Reading a binding surface on a MobB domain protein

A binder for this target has to deal with a crowded, mostly basic surface. The target is a MobB domain-containing protein from Prolixibacteraceae, a molybdopterin-guanine dinucleotide biosynthesis protein B. Arg23, Lys27, Lys98, Arg145 and Lys146 bring positive charge to the site, and several histidines offer polar, ring-shaped surfaces. Among them lie acidic Glu100 and Glu127 and greasier spots at Leu4, Pro99 and Leu102. A good partner must answer each in kind.

Everything here is computed: structures come from a prediction model, and its interface score, not a laboratory assay, decides each outcome. Each round changes the best design so far, and a variant is carried forward only if it is predicted to do better.

Target sequence: MTQLQRDTKIDYPNLLLIAGNGRNVGKTYFACRVIEALSEQAPITGLKITSHIHEHNGNDVLIKDKHYVILQEKQITGKDSSLMLQAGAKQVFFVMAKPEYLPEAFEKLSTFLPETPIVCESGGLHEIINPGLFFFIQSTGTVVRKPHHLIHNPIIVNNDGEKLKFDYTKIQLINNKFSFVS

Starting binder, 93 residues: MTEEEIKKELERILKEQLKKYPDDDTETYEKAVKEFKKFLKENPGIDLDLYADLALEVLSENLPKILEYYDDDDFIKYILGGDAYEEYKKKNQ

Predicted structure:
Amino acid sequence: MTQLQRDTKIDYPNLLLIAGNGRNVGKTYFACRVIEALSEQAPITGLKITSHIHEHNGNDVLIKDKHYVILQEKQITGKDSSLMLQAGAKQVFFVMAKPEYLPEAFEKLSTFLPETPIVCESGGLHEIINPGLFFFIQSTGTVVRKPHHLIHNPIIVNNDGEKLKFDYTKIQLINNKFSFVS
Amino acid sequence: MTEEEIKKELERILKEQLKKYPDDDTETYEKAVKEFKKFLKENPGIDLDLYADLALEVLSENLPKILEYYDDDDFIKYILGGDAYEEYKKKNQ
């Protein structure tokens, strides 16, 4: 394996990726609004990836490893974890993976992923795949702590503290592939 | 506690871990988070939003490469844990 092969990322044109700069900037809200806007056009899979292994329901576990856990949300419960299902996602997966194990964890997850659209919230997936669309949400006036995300040329969404104003009709699906109308 | 007193204490904790684990940023991070949680338990009544902001600031200033991998909300869930995180969520609905 050469370094060039490790720098070549797999394309996921059916995946919309959401990352953010700061806490409570509206990543989950944005994800849910995208799902609501598009779920009548295609079955949407929700995906959330975290870099810490958090407490979780053992009944939801699909794969458990020393360094990562893959879960499928099974029920709408009213907890934050079920928000994508409530928004209309057909299914939702969670990946909790230490950063250096995300490539292995995502490879294992990929056997469960359909070719239909995926809406994904993750701070790190952009490092290992090329998404169809990549959104970076930031609060106005917040110091940017994650400048490396900007190298990947995401679409910037600014949250001014009132409500995320965004025209979700600009996000389009053609044959399960995301595109954006500027 | 004032914002400056909290920040100074979090900085003191992190610097202590940096001395113990000078070439291991992951170990420094994990140990610092463990001690941050202890500090939080020893100081009930601290504003959780202020604490979360200061913890993010202190870690970002000293371990920037570690924080590149962590979403801020993921980090907050990790550093608060348990009952403190549930209290934080209620305030930030």

The first round makes two changes in the binder's helix 5, Asp74 to Arg and Phe75 to Leu. Asp74 packs on the target's Thr50 and His52 and hydrogen-bonds to His52, His54 and the backbone of Ser51 and His52; Phe75 only grazes His52. By the model's reckoning, the double variant is a much weaker binder than the starting design, which stays in place. The model gives no reliable placement for the new side chains. A likely factor is that Arg reverses the charge at a position rich in hydrogen bonds.

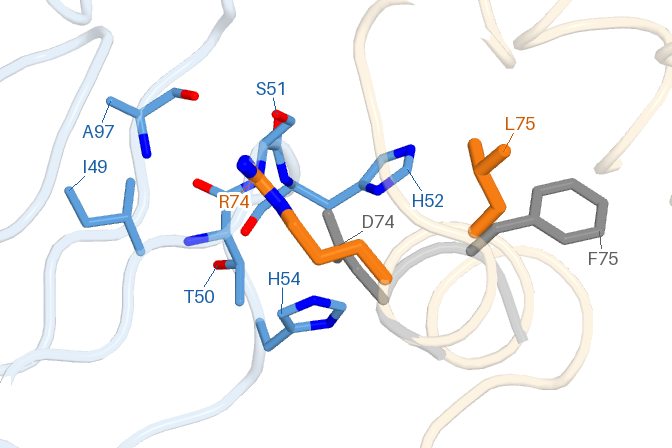
Asp74 to Arg and Phe75 to Leu, laid onto the earlier design's pose, with the old side chains gray, the new ones orange and target residues including Thr50, Ser51, His52 and His54 blue. The close-ups each come from a single predicted structure, whose polar contacts are dashed; the description keeps to bonds found in a majority of the models.

The next round combines Asp53 to Ser, Tyr70 to Asn, Asp74 to Leu and Tyr88 to Glu. Asp53 forms a salt bridge with the target's Arg23. Tyr70 packs on Ser51, His52 and Pro99, and its backbone bonds to Lys146. Tyr88 hydrogen-bonds to Arg23 and Asn24, while Asp74 holds the contacts already described. When the four changes are modeled, the complex is strongly destabilized, and the start remains the best design so far. The new contacts can't be read with confidence, but Leu74 cannot make side-chain hydrogen bonds, which probably hurts.

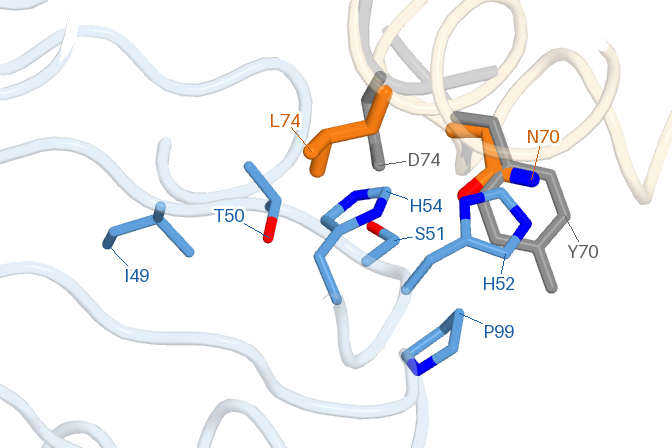
Asp74 to Leu and Tyr70 to Asn, laid onto the earlier design's pose, near the target's Ser51, His52, His54 and Pro99.

Now come Asp53 to Glu and Ile76 to Ala. Both original residues meet the target's Arg23, Asp53 through a salt bridge and Ile76, in helix 5, by packing. The short version for this pair: likely worse binding, so it is dropped. No dependable new contacts emerge. Glu keeps the negative charge, so lost charge is not the explanation; the smaller Ala may cover Arg23 less well.

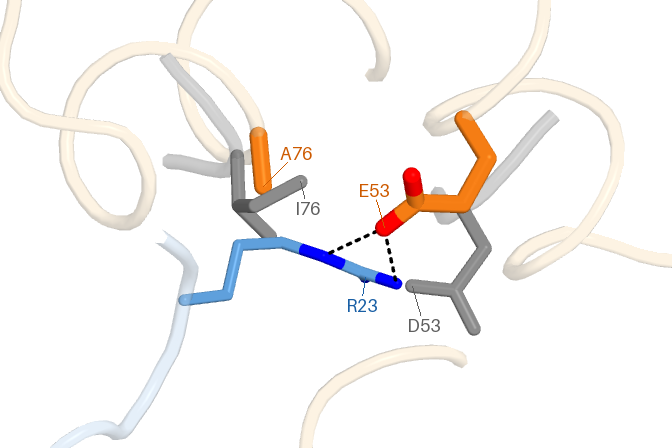
Asp53 to Glu and Ile76 to Ala beside the target's Arg23.

Four changes follow: Tyr70 to Phe, Asp71 to Asn, Asp74 to Glu and Ile76 to Tyr. Asp71, in a loop, forms a salt bridge with the target's Lys27; the other three hold the contacts given above. By the model's reckoning, this variant is a far weaker binder than the best design so far, which is kept. The new arrangement is too uncertain to interpret residue by residue. Asn71 has no charge to offer Lys27, a plausible part of the loss.

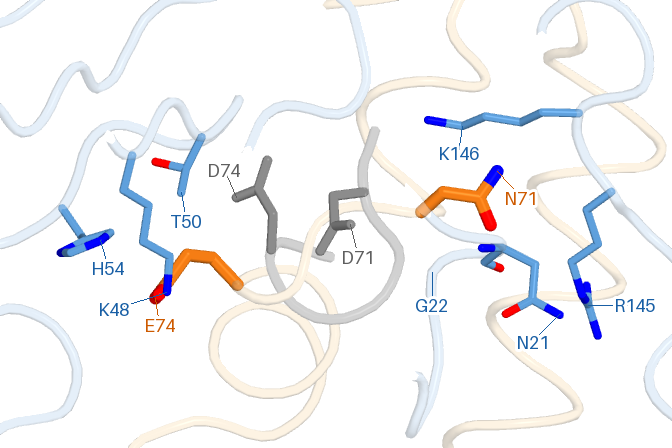
Asp74 to Glu and Asp71 to Asn, with target residues including Asn21, Thr50, His54, Arg145 and Lys146.

The next round pairs Tyr29 to Phe, in helix 2, with Ile76 to Leu. Tyr29 hydrogen-bonds to the target's His52, and Ile76 packs on Arg23. When the pair is modeled, the complex is strongly destabilized, and the start stands. Where the new side chains sit is unclear. Phe lacks the hydroxyl that Tyr has, so the bond to His52 is probably lost; Ile and Leu are so alike in size and polarity that the contacts offer no explanation there.

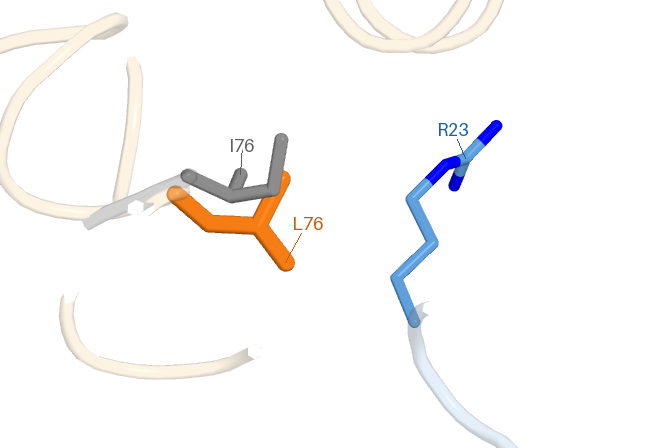
Ile76 to Leu, laid onto the earlier design's pose, beside the target's Arg23.

Tyr29 to Ser comes next, with Asp74 to Gln, Phe75 to Asn and Tyr88 to Ile. The originals bond to His52 (Tyr29), to the Ser51 to His54 stretch (Asp74) and to Arg23 and Asn24 (Tyr88), with Phe75 at the edge of His52. The short version for this set: likely much worse binding, and none of it is carried forward. The model commits to no new contacts. Gln is polar but uncharged, so losing Asp74's negative charge beside the histidines may contribute.

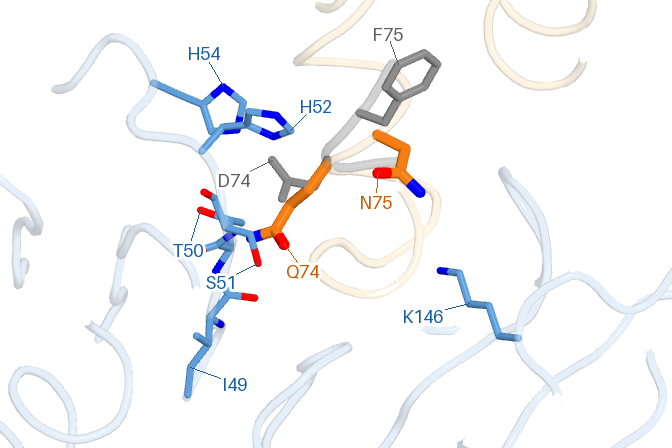
Asp74 to Gln and Phe75 to Asn, laid onto the earlier design's pose, with target residues including Ser51, His52, His54 and Lys146.

This round has Leu56 to Lys, in helix 3, and Asp74 to Glu. Leu56 makes slight contact with the target's Arg145, and Asp74 has its bonds to Ser51, His52 and His54. By the model's reckoning, the variant is a far weaker binder than the best design so far, which is unchanged. No trustworthy pose shows what replaces those contacts. Lys56 would bring positive charge toward positive Arg145, a likely source of repulsion.

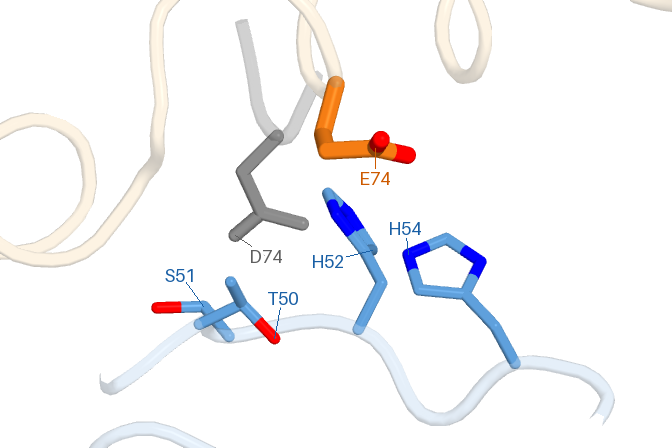
Asp74 to Glu near the target's Thr50, Ser51, His52 and His54.

Four changes are made together: Asp49 to Ser, Leu56 to Arg, Tyr69 to Phe and Asp72 to Leu. Asp49 binds the target's Arg23 through a salt bridge and a backbone hydrogen bond. Tyr69 packs on Pro99 while its backbone bonds to Ser51. Asp72 forms salt bridges with Arg145 and Lys146, packs on Gly22 and Arg23, and hydrogen-bonds to the backbone of Gly22. When this set is modeled, the complex is strongly destabilized, so the start is kept. The new contacts are unresolved, but removing two acids from a basic surface is probably costly.

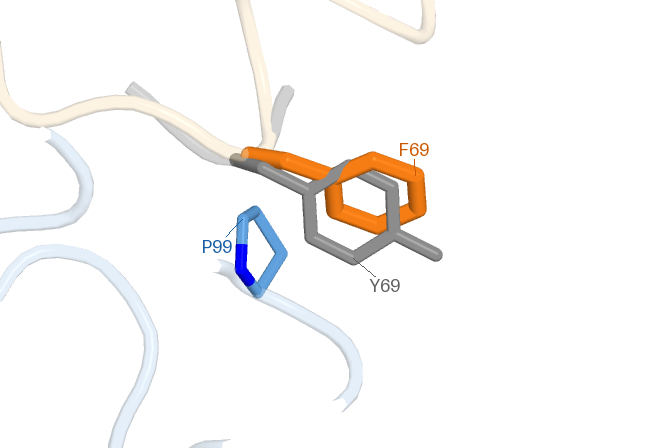
Tyr69 to Phe, laid onto the earlier design's pose, beside the target's Pro99.

Next are Asp53 to Asn and Asn92 to Ser. Asp53 has its salt bridge with the target's Arg23; Asn92, in helix 6, lightly touches Arg23 and Asn24. The short version for this pair: likely no real change, and the start remains the reference. Asn53 now hydrogen-bonds to Arg23, while Ser92 has no lasting contact. A polar bond apparently makes up for the lost charge pairing here.

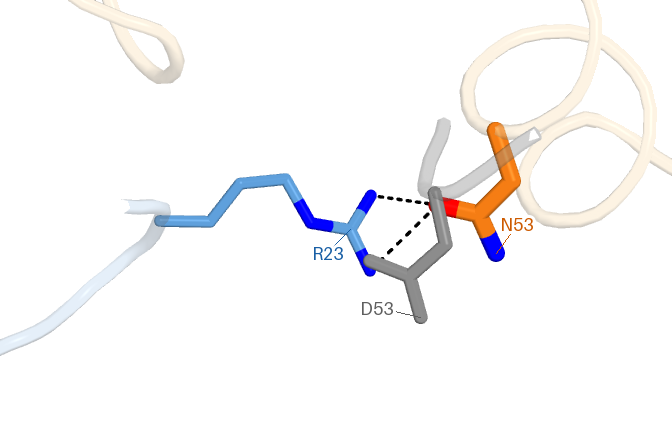
Asp53 to Asn beside the target's Arg23.

Helix 5 is changed again, with Ile76 to Phe and Ile79 to Gly. Ile76 packs on the target's Arg23, and Ile79 has no steady contact. By the model's reckoning, this variant is a stronger binder than the start, and it becomes the best design so far. Phe76 still packs on Arg23. Elsewhere, Thr26 gains a hydrogen bond to Glu100, though Asp49 and Asp74 lose some of theirs. Phe's larger aromatic surface may suit Arg23, but the two changes are not separated.

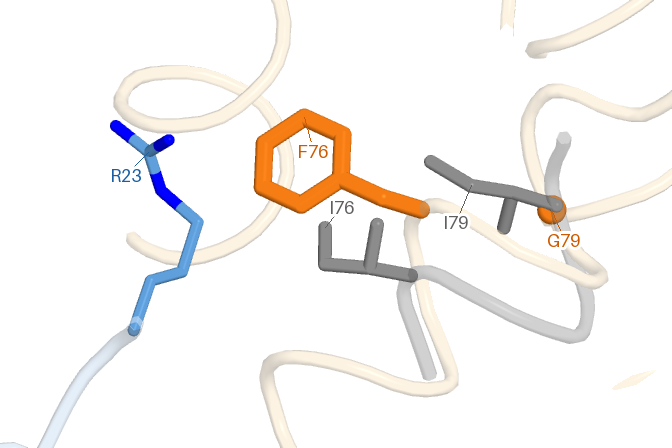
Ile76 to Phe and Ile79 to Gly, with the target's Arg23.

On that design, Tyr51 becomes Phe and Glu68 becomes Ala. Tyr51 has no steady target contact. Glu68, in helix 4, packs on and hydrogen-bonds to the target's His149, but also sits near Glu127, another negative charge. When the pair is modeled, the complex is strongly stabilized, and both changes are carried forward. Ala68 makes only light contacts, yet Tyr69 now packs on Glu127 and Asp49 regains its backbone bond to Arg23. Relief of the repulsion between the two acids is a reasonable inference.

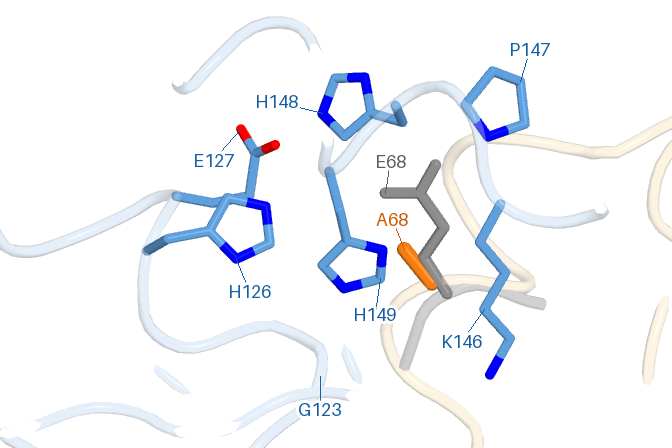
Glu68 to Ala, with target residues including Glu127, Lys146, His148 and His149.

The next set is Ala68 to Ser, Tyr69 to His, Asp71 to Tyr and Phe75 to Asn. Ala68 lies lightly against the target's Gly123 to Gly124 and His148 to His149 stretches. Tyr69 packs on Pro99, Leu102, Gly124 and Glu127, Asp71 pairs with Lys27, and Phe75 brushes His52. The short version for this set: likely much worse binding, and the previous design is retained. The model cannot place the replacements securely. Tyr71 is neutral, so the charge pairing with Lys27 is probably gone.

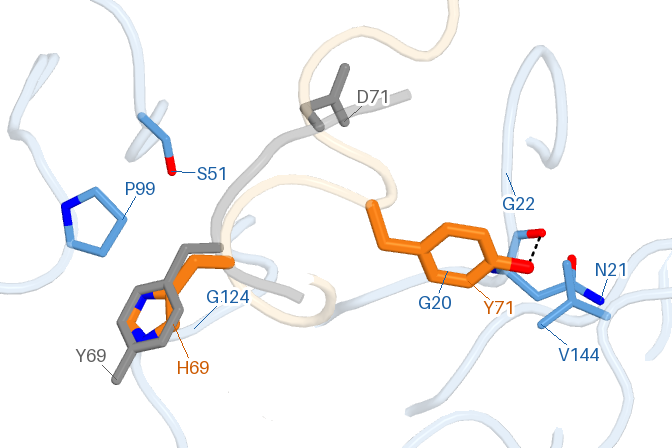
Tyr69 to His and Asp71 to Tyr, with target residues including Asn21, Ser51, Pro99 and Gly124.

Another four changes follow: Glu30 to Arg, Ala52 to Val, Ala68 to Ser and Tyr69 to Arg. Glu30, in helix 2, forms a salt bridge with the target's Lys98; Ala52 barely meets Arg23; Ala68 and Tyr69 are as before. By the model's reckoning, this is a far weaker binder than the best design so far, which is kept. Arg30 switches its salt bridge to Glu100, and Val52 packs on Arg23. But Arg69 keeps only Pro99 and the backbone bond to Ser51, losing Leu102, Gly124 and Glu127. Its charge is probably a poor match for the greasy part of that surface.

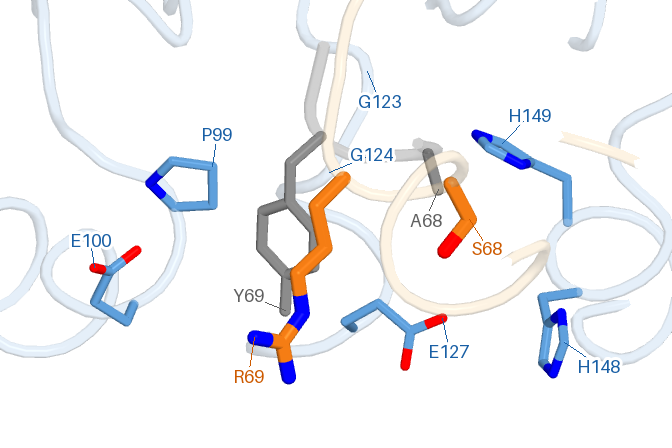
Tyr69 to Arg and Ala68 to Ser, with target residues including Pro99, Glu100, Glu127 and His148.

Thr26 to Val, in helix 2, is then joined by Lys77 to Glu in helix 5. Thr26 packs on and hydrogen-bonds to the target's Glu100; Lys77 has no steady contact in the current design. When the pair is modeled, the complex is strongly destabilized, and neither change is kept. No firm new contacts appear. Val cannot replace Thr's side-chain hydrogen bond, but whether that or Glu77 matters more is unresolved.

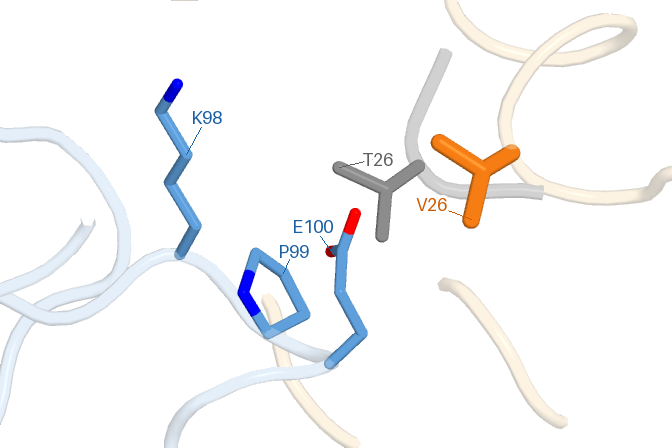
Thr26 to Val near the target's Lys98, Pro99 and Glu100.

Thr26 to Val returns, now with Asp47 to Ser, Lys65 to Leu and Ile66 to Val. Thr26 has its contacts with Glu100, and Asp47 has none that last. In helix 4, Lys65 packs on the target's His148 and Ile66 on Pro99. The short version for this set: likely better binding, and all four are carried forward. Val26 packs on Pro99 and Glu100, Leu65 on Leu4, Gln5 and His148, and Val66 on Leu4. Tyr69 also gains a bond to the backbone of Leu4, and Glu57 a salt bridge with Arg145. Nonpolar side chains probably suit Leu4, though no single change can be credited.

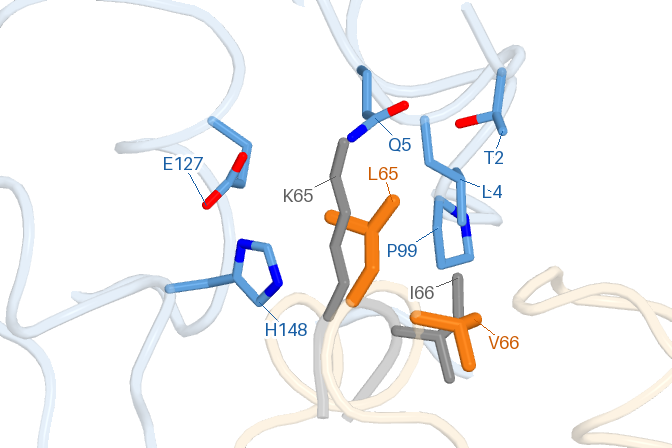
Lys65 to Leu and Ile66 to Val, with target residues including Leu4, Gln5, Pro99 and His148.

Helix 4 is changed once more, with Pro64 to Val and Leu65 to Met. Pro64 lightly touches the target's Pro147 and His148, while Leu65 packs on Leu4, Gln5 and His148. By the model's reckoning, the pair makes a far weaker binder than the best design so far, so it is set aside. Neither new residue holds a steady contact, and Tyr29 and Glu30 lose theirs with His52 and Lys98. Met is nonpolar too, so polarity alone does not explain the result.

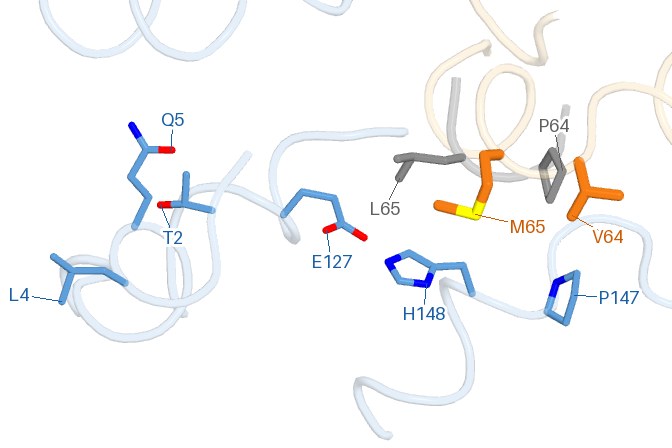
Leu65 to Met and Pro64 to Val, with target residues including Leu4, Gln5, Pro147 and His148.

The overall best is therefore the design that brought in Val26, Ser47, Leu65 and Val66 on top of Phe76, Gly79, Phe51 and Ala68. It is predicted to be far better than the start.

Best design: MTEEEIKKELERILKEQLKKYPDDDVETYEKAVKEFKKFLKENPGISLDLFADLALEVLSENLPLVLAYYDDDDFFKYGLGGDAYEEYKKKNQ

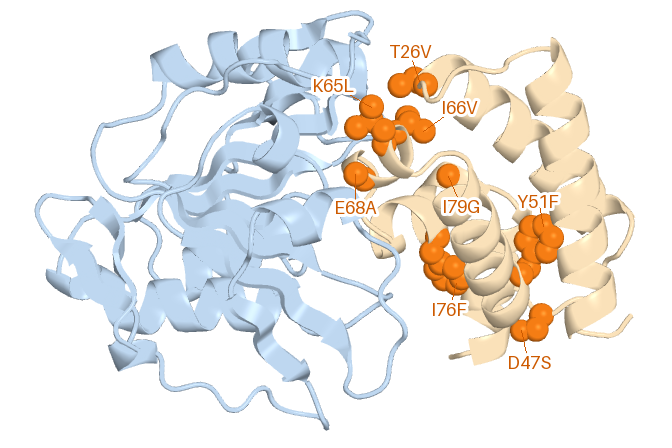
The whole final complex, target pale blue and binder pale orange, with side chains that differ from the start shown as orange spheres.

What does this target want from a binder? The predictions favor acids facing its basic patch: Asp49 and Asp53 toward Arg23, Glu57 toward Arg145, Asp71 and Asp73 toward Lys27, Asp72 toward Lys146, and Glu30 toward Lys98. These positions are not equally strict. Asn at 53 seems tolerated, whereas changes at 49, 71 and 72 appear only in losing combinations. Asp74 looks demanding: Arg, Leu, Gln and even Glu all accompany large predicted losses, though never alone.

Aromatic residues matter too. Tyr29 and Tyr70 sit against His52, and every replacement tried at either falls in a losing set. Tyr69 spans Leu4, Pro99, Leu102 and Glu127, and Phe, His and Arg there all coincide with losses. At 76, Phe is the one replacement found in a winning round; Ala, Leu and Tyr are not, so an aromatic ring alone is no guarantee.

Near Leu4 and Pro99, small or medium nonpolar side chains at 26, 65 and 66 are favored as a group, with Leu preferred over Met at 65, subject to the accompanying change at 64. At 68, near Glu127, a small neutral Ala looks better than Glu. The things to avoid are positive charge near Arg145, extra negative charge near Glu127, and the loss of acids that already pair with the basic patch. Because nearly every round mixes changes, these are leads for testing one change at a time, not settled rules.